# Mutating a minibinder against a Flammeovirga multiubiquitin domain-containing protein

The target is a multiubiquitin domain-containing protein from Flammeovirga.

Target sequence: MIKKFNNTFDNNNVCDIEDLFKKDRVVIYKPQTYYKFKVDGEKYLSDSVKITGSELFDIAEVNSSNFDIYQITKNGEEKITPEETIDFSKKGIERFIIKKKSFKLLVNASPKLWKNEEISFEEVVILAFGHCDNGNVNKAYTVTYANGPKENRNGSMVKGDKVIVKSKMRFNVTSTDKS

Starting binder: SSLIEMLQRRTLRLMREKQRLEMELEASGGFNAPELKRQIAKVSNQIFTTEEQLMDAIDEDERQQAQNQ

Modelled complex:
Amino acid sequence: MIKKFNNTFDNNNVCDIEDLFKKDRVVIYKPQTYYKFKVDGEKYLSDSVKITGSELFDIAEVNSSNFDIYQITKNGEEKITPEETIDFSKKGIERFIIKKKSFKLLVNASPKLWKNEEISFEEVVILAFGHCDNGNVNKAYTVTYANGPKENRNGSMVKGDKVIVKSKMRFNVTSTDKS
Amino acid sequence: SSLIEMLQRRTLRLMREKQRLEMELEASGGFNAPELKRQIAKVSNQIFTTEEQLMDAIDEDERQQAQNQ
């Protein structure tokens, strides 16, 4: 269980993982020990030497659809997935930081910045044209994409669809009058 | 910026050509389908290559602007 650190918290069994990292010392599992760490400067305590990425997203109150969390190690910034397990005793970690997701897309050959891991049909049309006239029965939109992630590498979209994005993903959007 | 604009225009031109070929394939009812499919694949590769060049040009332009700050 992870909880916020309170400066009035007095516990002799607290292991400061940032302090040990800076001293090039190993975090050792000890029973009945809290492990202190930071996320964007905010202090937290874990009652376990192991935490999950999902727990980090939960305690930081950020959605993994819109944000990434990075661990800072000797190798620099390393992104964390919600599914992975982080073992403080197995890897030297200084702290965690939060970054908003950002993807560079091409929409009709124009660069667009997108800040979500998913994009809907309507959102692509809005990126392309500045608006979406879904209520106009005389308008039809065709949306295709390429260079997507493994979940959706290429294809087309219809009203109501969403796809997962990655940087450099490409969209082609056309509109036609049915009349 | 002049390179970016040229690559954007080329990409859009190739996309229109691809759309034209796809409409021709649909209208043909399968007649000459292998040749049309080959042409569509060729244009699709040209789009892919041109879009890679476009992204590279955009990245380079952003790098130059960051260095000037």

All structures and binding effects described here are computed predictions, and none is an experimental finding.

## The contacts with target Lys104 and Ala109

Asp59, on the binder's second helix, forms a salt bridge with target Lys104. Should a variant with tyrosine in place of Asp59 bind worse than the starting design?

No, it is predicted to bind about as well, and the start remains the running best. The tyrosine rests against target Lys104 and Lys168, so contact with their hydrocarbon stems may compensate for the lost charge pair.

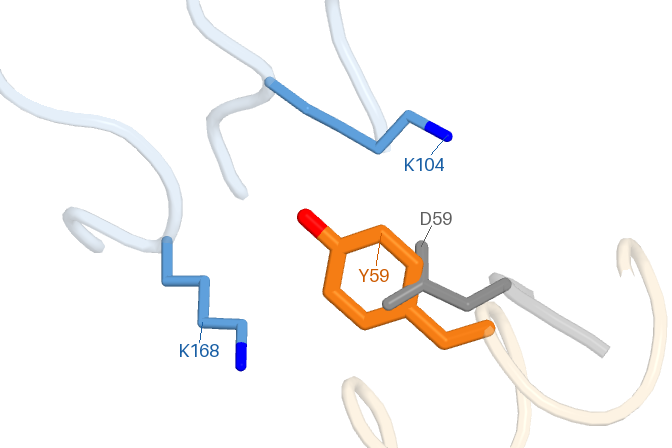
Tyrosine (orange) in place of binder Asp59 (gray), with target Lys104 and Lys168 in blue. In every panel, a dashed line is a polar contact in that particular model; the text goes by what most predictions agree on, which may be fewer bonds.

Thr11, on the binder's first helix, touches target Ala109. Does isoleucine in place of Thr11 gain or lose affinity?

It gains predicted affinity, and this variant becomes the running best. Isoleucine touches the same alanine. It keeps threonine's branched shape but is larger and lacks the hydroxyl, which probably suits a partner whose side chain is just a methyl group.

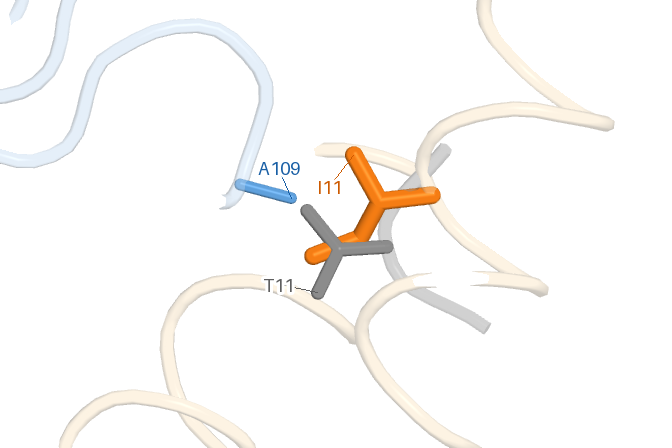
Isoleucine in place of binder Thr11, beside target Ala109.

## Around target Leu106 and the Asn108–Ala109 loop

Binder Gln8 lies against target Ala109 and hydrogen-bonds to its backbone, Leu12 touches target Asn108, and Met55 meets target Leu106 and Lys168. Does combining glycine in place of Gln8, threonine in place of Leu12 and aspartate in place of Met55 strengthen, weaken or preserve binding?

It greatly weakens binding, by this prediction, and the binder cannot be placed reliably. Losing a hydrogen bond, shrinking a hydrophobic side chain and putting a charge beside target Leu106 could each contribute, but their effects cannot be separated here.

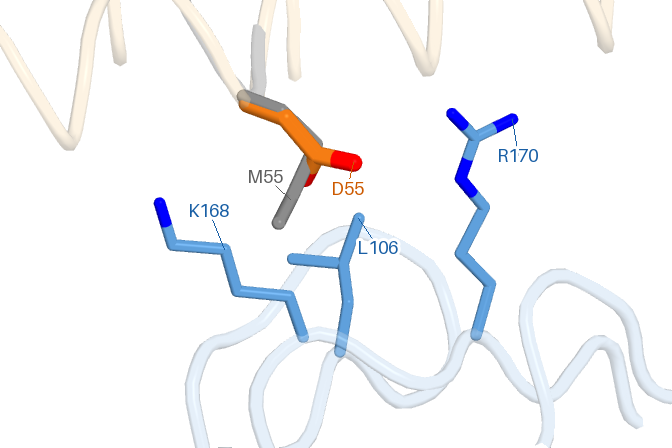
Aspartate in place of binder Met55, with target Leu106, Lys168 and Arg170.

Binder Leu12 sits against target Asn108. Should valine in place of Leu12, on its own, make binding worse than in the running best?

Yes, predicted binding is far worse, with no dependable structure to inspect. Valine is shorter and less comfortable in a helix, so hydrophobicity alone seems insufficient here.

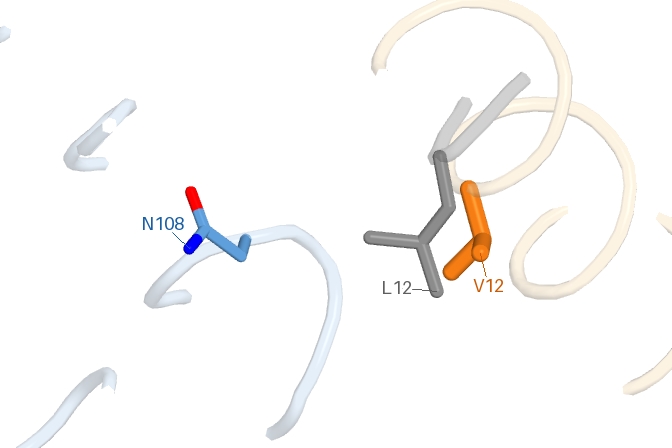
Valine in place of binder Leu12, near target Asn108.

On the binder's second helix, Met55 contacts target Leu106 and Lys168. Is affinity gained or lost with tryptophan in place of Met55?

Neither: computed affinity is essentially unchanged, and the mutation is not kept. The ring spreads across target Lys104, Leu105, Leu106 and Lys168. Binder Leu12 also picks up target Ala109 and binder Met15 reaches target Arg170, while binder Leu54 leaves Ala109. A wider footprint need not improve a design.

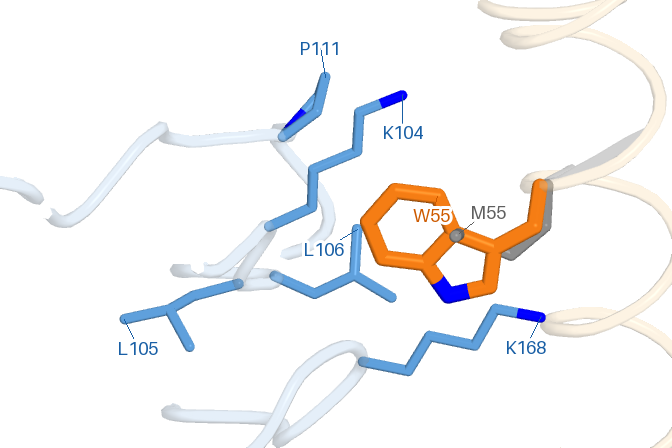
Tryptophan in place of binder Met55, with target Lys104, Leu105, Leu106, Pro111 and Lys168.

Would methionine in place of Leu12, the binder's contact with target Asn108, strengthen, weaken or preserve binding?

It sharply weakens modelled binding and leaves the pose uncertain. Since both the shorter valine and the longer, more flexible methionine fare badly, this position probably depends on leucine's particular shape.

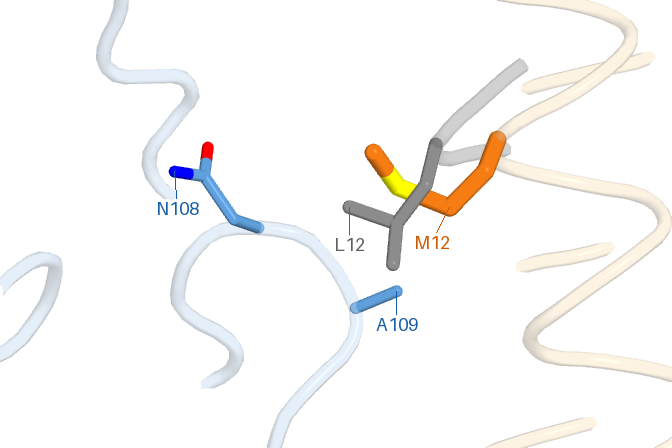
Methionine in place of binder Leu12, near target Asn108 and Ala109.

## The target's Arg170–Thr176 strand and the neighboring loop

In the running best, Gln19 on the first helix hydrogen-bonds to target Thr176 and the backbone of target Ser175. Should a variant with phenylalanine in place of Gln19 bind less well?

Yes, it is expected to bind worse. Its contacts cannot be assigned with confidence, but a phenyl ring cannot supply those hydrogen bonds, which may explain the decline.

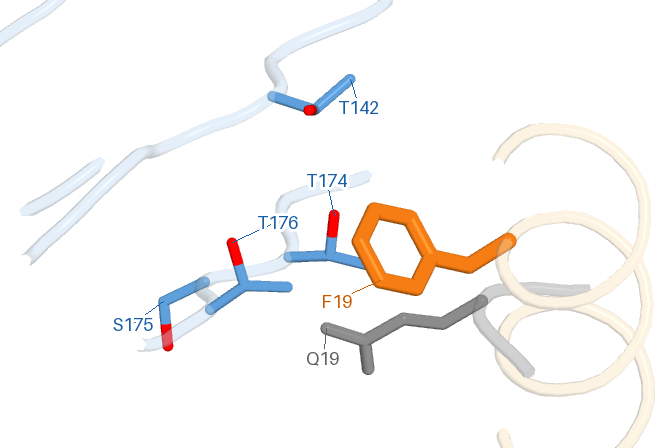
Phenylalanine in place of binder Gln19, with target Thr142, Thr174, Ser175 and Thr176.

Binder Gln8 both touches target Ala109 and hydrogen-bonds to its backbone. Does aspartate in place of Gln8 raise or lower affinity?

It lowers predicted affinity a great deal, and no trustworthy pose emerges. Aspartate is shorter, negatively charged and lacks glutamine's hydrogen-bond donor, so it plausibly cannot hold the target's backbone in the same way.

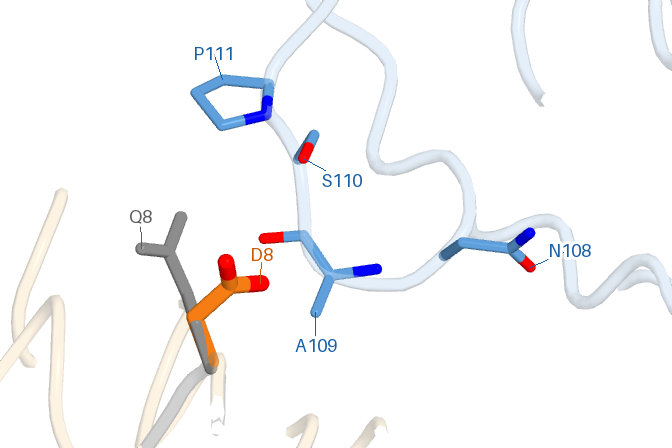
Aspartate in place of binder Gln8, with target Asn108, Ala109, Ser110 and Pro111.

On the binder's second helix, Glu51 lies against target Arg170, forms a salt bridge with it and hydrogen-bonds to target Asn172. Binder Ile47 and Ile58 only graze target Asn172 and Leu106, respectively. What happens to binding with threonine in place of Ile47, serine in place of Glu51 and leucine in place of Ile58?

It weakens in the prediction, and the new contacts are uncertain. Serine may be too short to reach glutamate's partners, although either of the other mutations could share the blame.

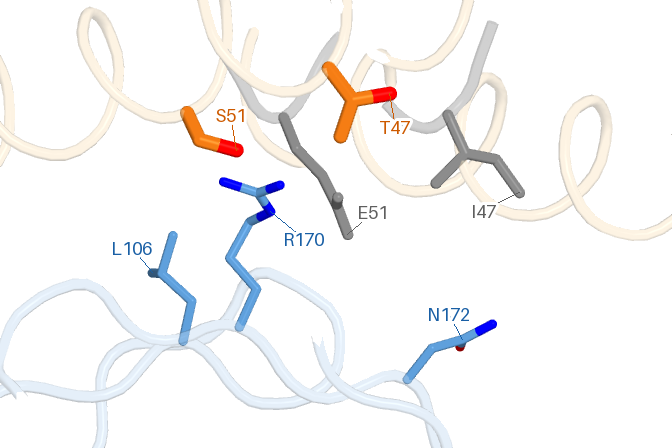
Serine in place of binder Glu51 and threonine in place of Ile47, with target Leu106, Arg170 and Asn172.

Met15, on the binder's first helix, rests against target Asn108 and Asn172. Should glutamine in place of Met15 leave the variant behind the running best?

Yes, far behind in predicted binding, and without a well-defined pose. The two side chains are similar in length, which suggests that methionine's nonpolar character matters even beside polar neighbors.

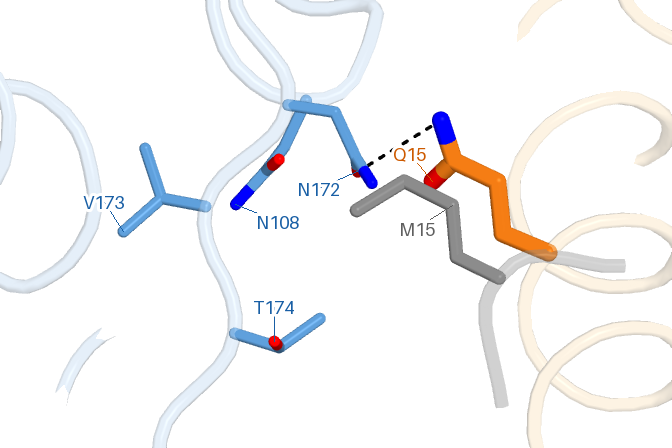
Glutamine in place of binder Met15, with target Asn108, Asn172, Val173 and Thr174.

## The second helix across target Leu106 and Arg170

Binder Phe48 brushes target Arg170, Leu54 contacts target Leu106 and Ala109, and Met55 meets target Leu106 and Lys168. Does a variant with serine in place of Phe48, valine in place of Leu54 and tryptophan in place of Met55 gain or lose affinity?

It gains a great deal of predicted affinity, and all three mutations join the running best. Ser48 still only skims target Arg170, and Val54 keeps just target Leu106. Trp55 covers target Lys104, Leu105, Leu106 and Lys168, and hydrogen-bonds to the Lys168 backbone.

Tryptophan alone is neutral and lacks that bond. Smaller neighbors may let the ring settle better, but no single mutation can take the credit.

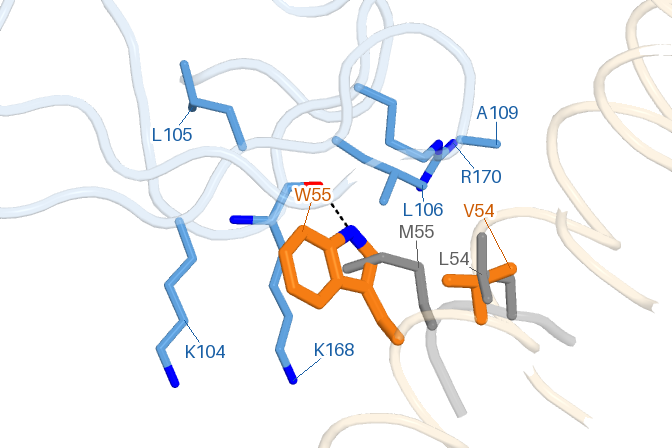
Tryptophan in place of binder Met55 and valine in place of Leu54, with target Lys104, Leu105, Leu106, Ala109, Lys168 and Arg170.

Binder Glu51 now touches target Leu106 and Arg170, keeping its salt bridge to Arg170 and its hydrogen bond to target Asn172. Should arginine in place of Glu51 make binding worse?

Yes, computed binding is far worse, and the binder's placement is unresolved. A longer, positively charged side chain would likely crowd this site and repel target Arg170.

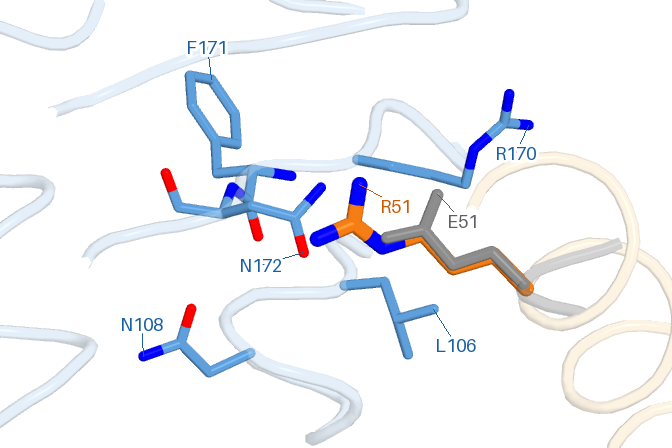
Arginine in place of binder Glu51, with target Leu106, Asn108, Arg170, Phe171 and Asn172.

The adjacent binder residue, Glu52, makes only glancing contact with target Arg170. Does affinity rise or fall with lysine in place of Glu52?

Predicted affinity falls steeply. The lysine finds no lasting partner on the target, and binder Gln19 loses contact with target Thr174. Reversing the charge near Arg170 is a likely cause, since charges interact without close contact.

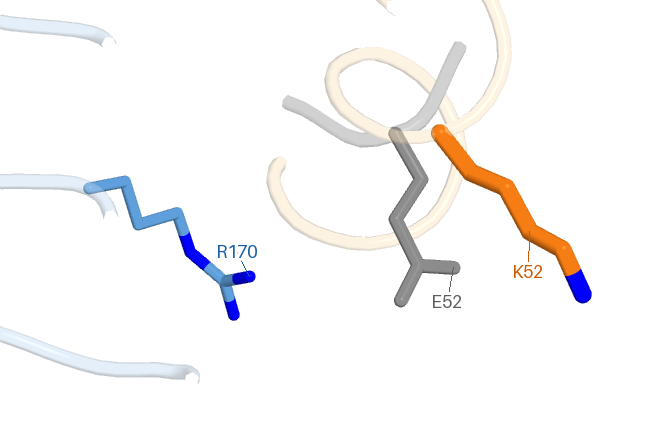
Lysine in place of binder Glu52, near target Arg170.

## Both helices around target Asn108, Ala109 and Asn172

Binder Ile11 sits against target Ala109. Does threonine in place of Ile11, restoring the starting residue, strengthen, weaken or preserve binding?

It greatly weakens binding, by this prediction. Threonine still touches Ala109, so the contacts alone do not explain the drop. The exchange in both directions does, however, point to a preference for a nonpolar side chain.

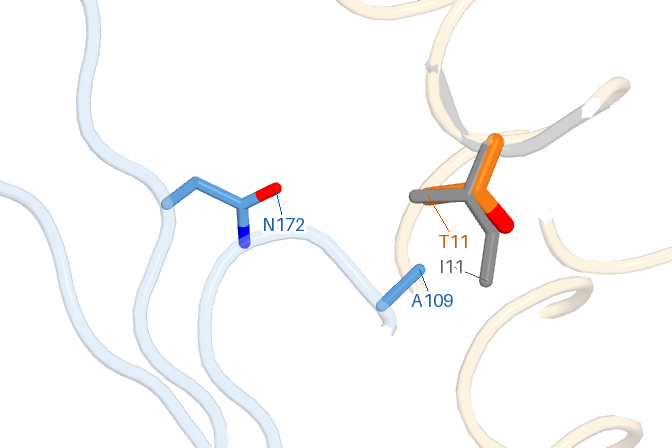
Threonine in place of binder Ile11, with target Ala109 and Asn172.

Binder Met15 still contacts target Asn108 and Asn172. Should a variant with phenylalanine in place of Met15 bind worse than the running best?

Yes, it is predicted to bind much worse. The ring keeps only Asn172. Binder Ile47 gains target Arg170, but binder Gln19 leaves target Thr174, and target Lys168 loses both its hydrogen bond to binder Trp55 and its salt bridge to binder Asp59. The rigid ring may disturb the fit of both helices. Taken with the glutamine variant, this suggests a need for something both nonpolar and pliable.

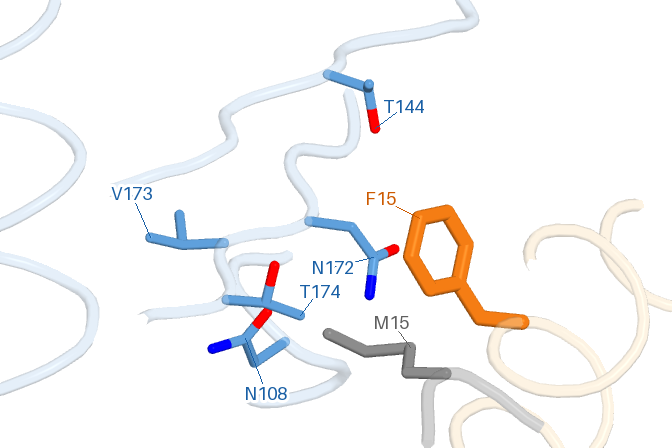
Phenylalanine in place of binder Met15, with target Asn108, Thr144, Asn172, Val173 and Thr174.

Binder Gln8 hydrogen-bonds to the backbone of target Ala109, Met15 touches target Asn108 and Asn172, and Glu62, on the second helix, forms a salt bridge with target Lys104. How does binding respond to alanine in place of Gln8, aspartate in place of Met15 and tryptophan in place of Glu62?

Modelled binding weakens greatly, and the binder shifts. Ala8 touches target Ala109 without the hydrogen bond, Asp15 forms a salt bridge with target Arg170, and Trp62 lies against target Lys104, Pro111 and Leu113. Binder Ile11 moves from target Ala109 to Arg170 and binder Asp59 pairs with target Lys104, while binder Gln19 and Glu51 lose target Thr174 and Leu106, respectively. The new contacts apparently cannot replace the old arrangement, though the responsible mutation is unclear.

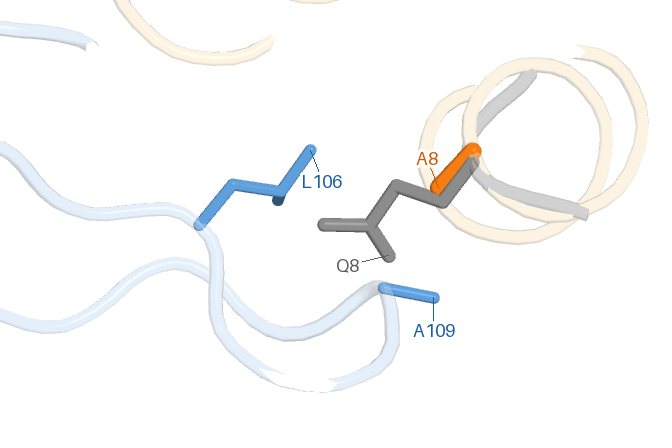
Alanine in place of binder Gln8, with target Leu106 and Ala109.

Binder Glu51 touches target Leu106, forms a salt bridge with target Arg170 and hydrogen-bonds to target Asn172. Does glutamine in place of Glu51 gain or lose affinity?

It gains predicted affinity, and the variant becomes the running best. Gln51 stays against Leu106 and Arg170, and hydrogen-bonds to Arg170, Asn172 and the backbone of target Asn108. Binder Glu52 takes over the salt bridge to Arg170. Binder Leu12, Met15 and Gln19 lose their respective contacts with target Asn108, Asn172 and Thr174.

An amide can donate as well as accept hydrogen bonds, which probably lets glutamine link the target's loop and strand while its neighbor supplies the charge.

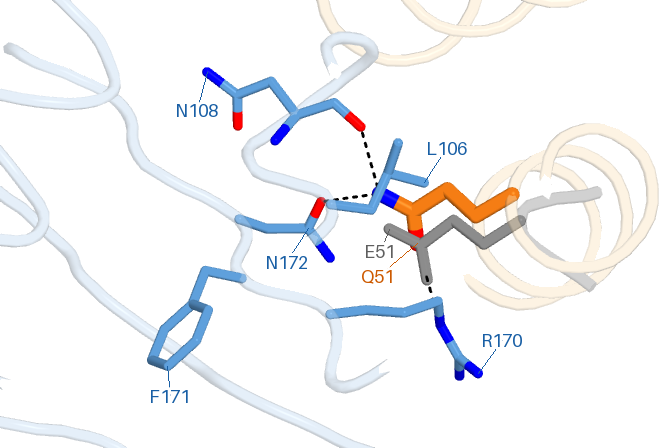
Glutamine in place of binder Glu51, with target Leu106, Asn108, Arg170, Phe171 and Asn172.

## The whole interface

The best design overall carries Ile11, Ser48, Gln51, Val54 and Trp55. It is predicted to bind far better than the start, with a confidently modelled interface.

Final binder: SSLIEMLQRRILRLMREKQRLEMELEASGGFNAPELKRQIAKVSNQISTTQEQVWDAIDEDERQQAQNQ

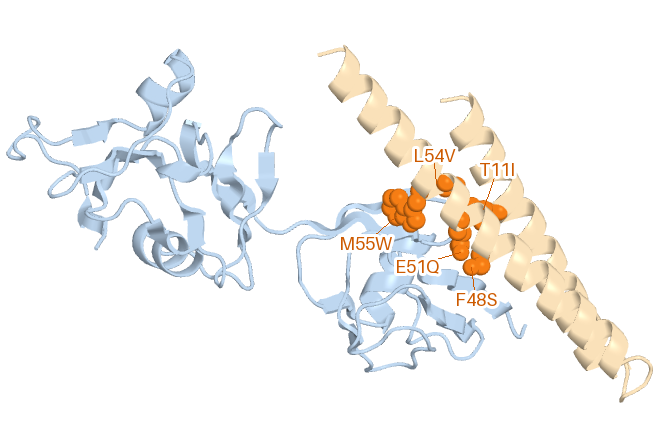
The final complex, with the target pale blue, the binder pale orange and side chains that differ from the start as orange spheres.

On the binder's first helix, the predictions favor nonpolar Ile11, Leu12 and Met15 against the target's Asn108–Ala109 loop. These are flanked by Gln8 and Gln19, whose amides hydrogen-bond to the target backbone at Ala109 and Ser175.

On the second helix, they favor an amide at position 51 and an acid at 52 around target Arg170, which also hydrogen-bonds to binder Ser48. Trp55 covers target Lys104 to Leu106 and holds the Lys168 backbone, with a gain seen only alongside Ser48 and Val54. Binder Ile58 touches target Pro111, and binder Asp59 and Glu62 pair with target Lys168 and Lys104, although the starting design tolerates tyrosine at 59.

The predictions argue against positive charge at binder positions 51 and 52, threonine at 11, a reshaped side chain at 12, a polar or aromatic one at 15, and giving up the hydrogen-bonding amides at 8 and 19.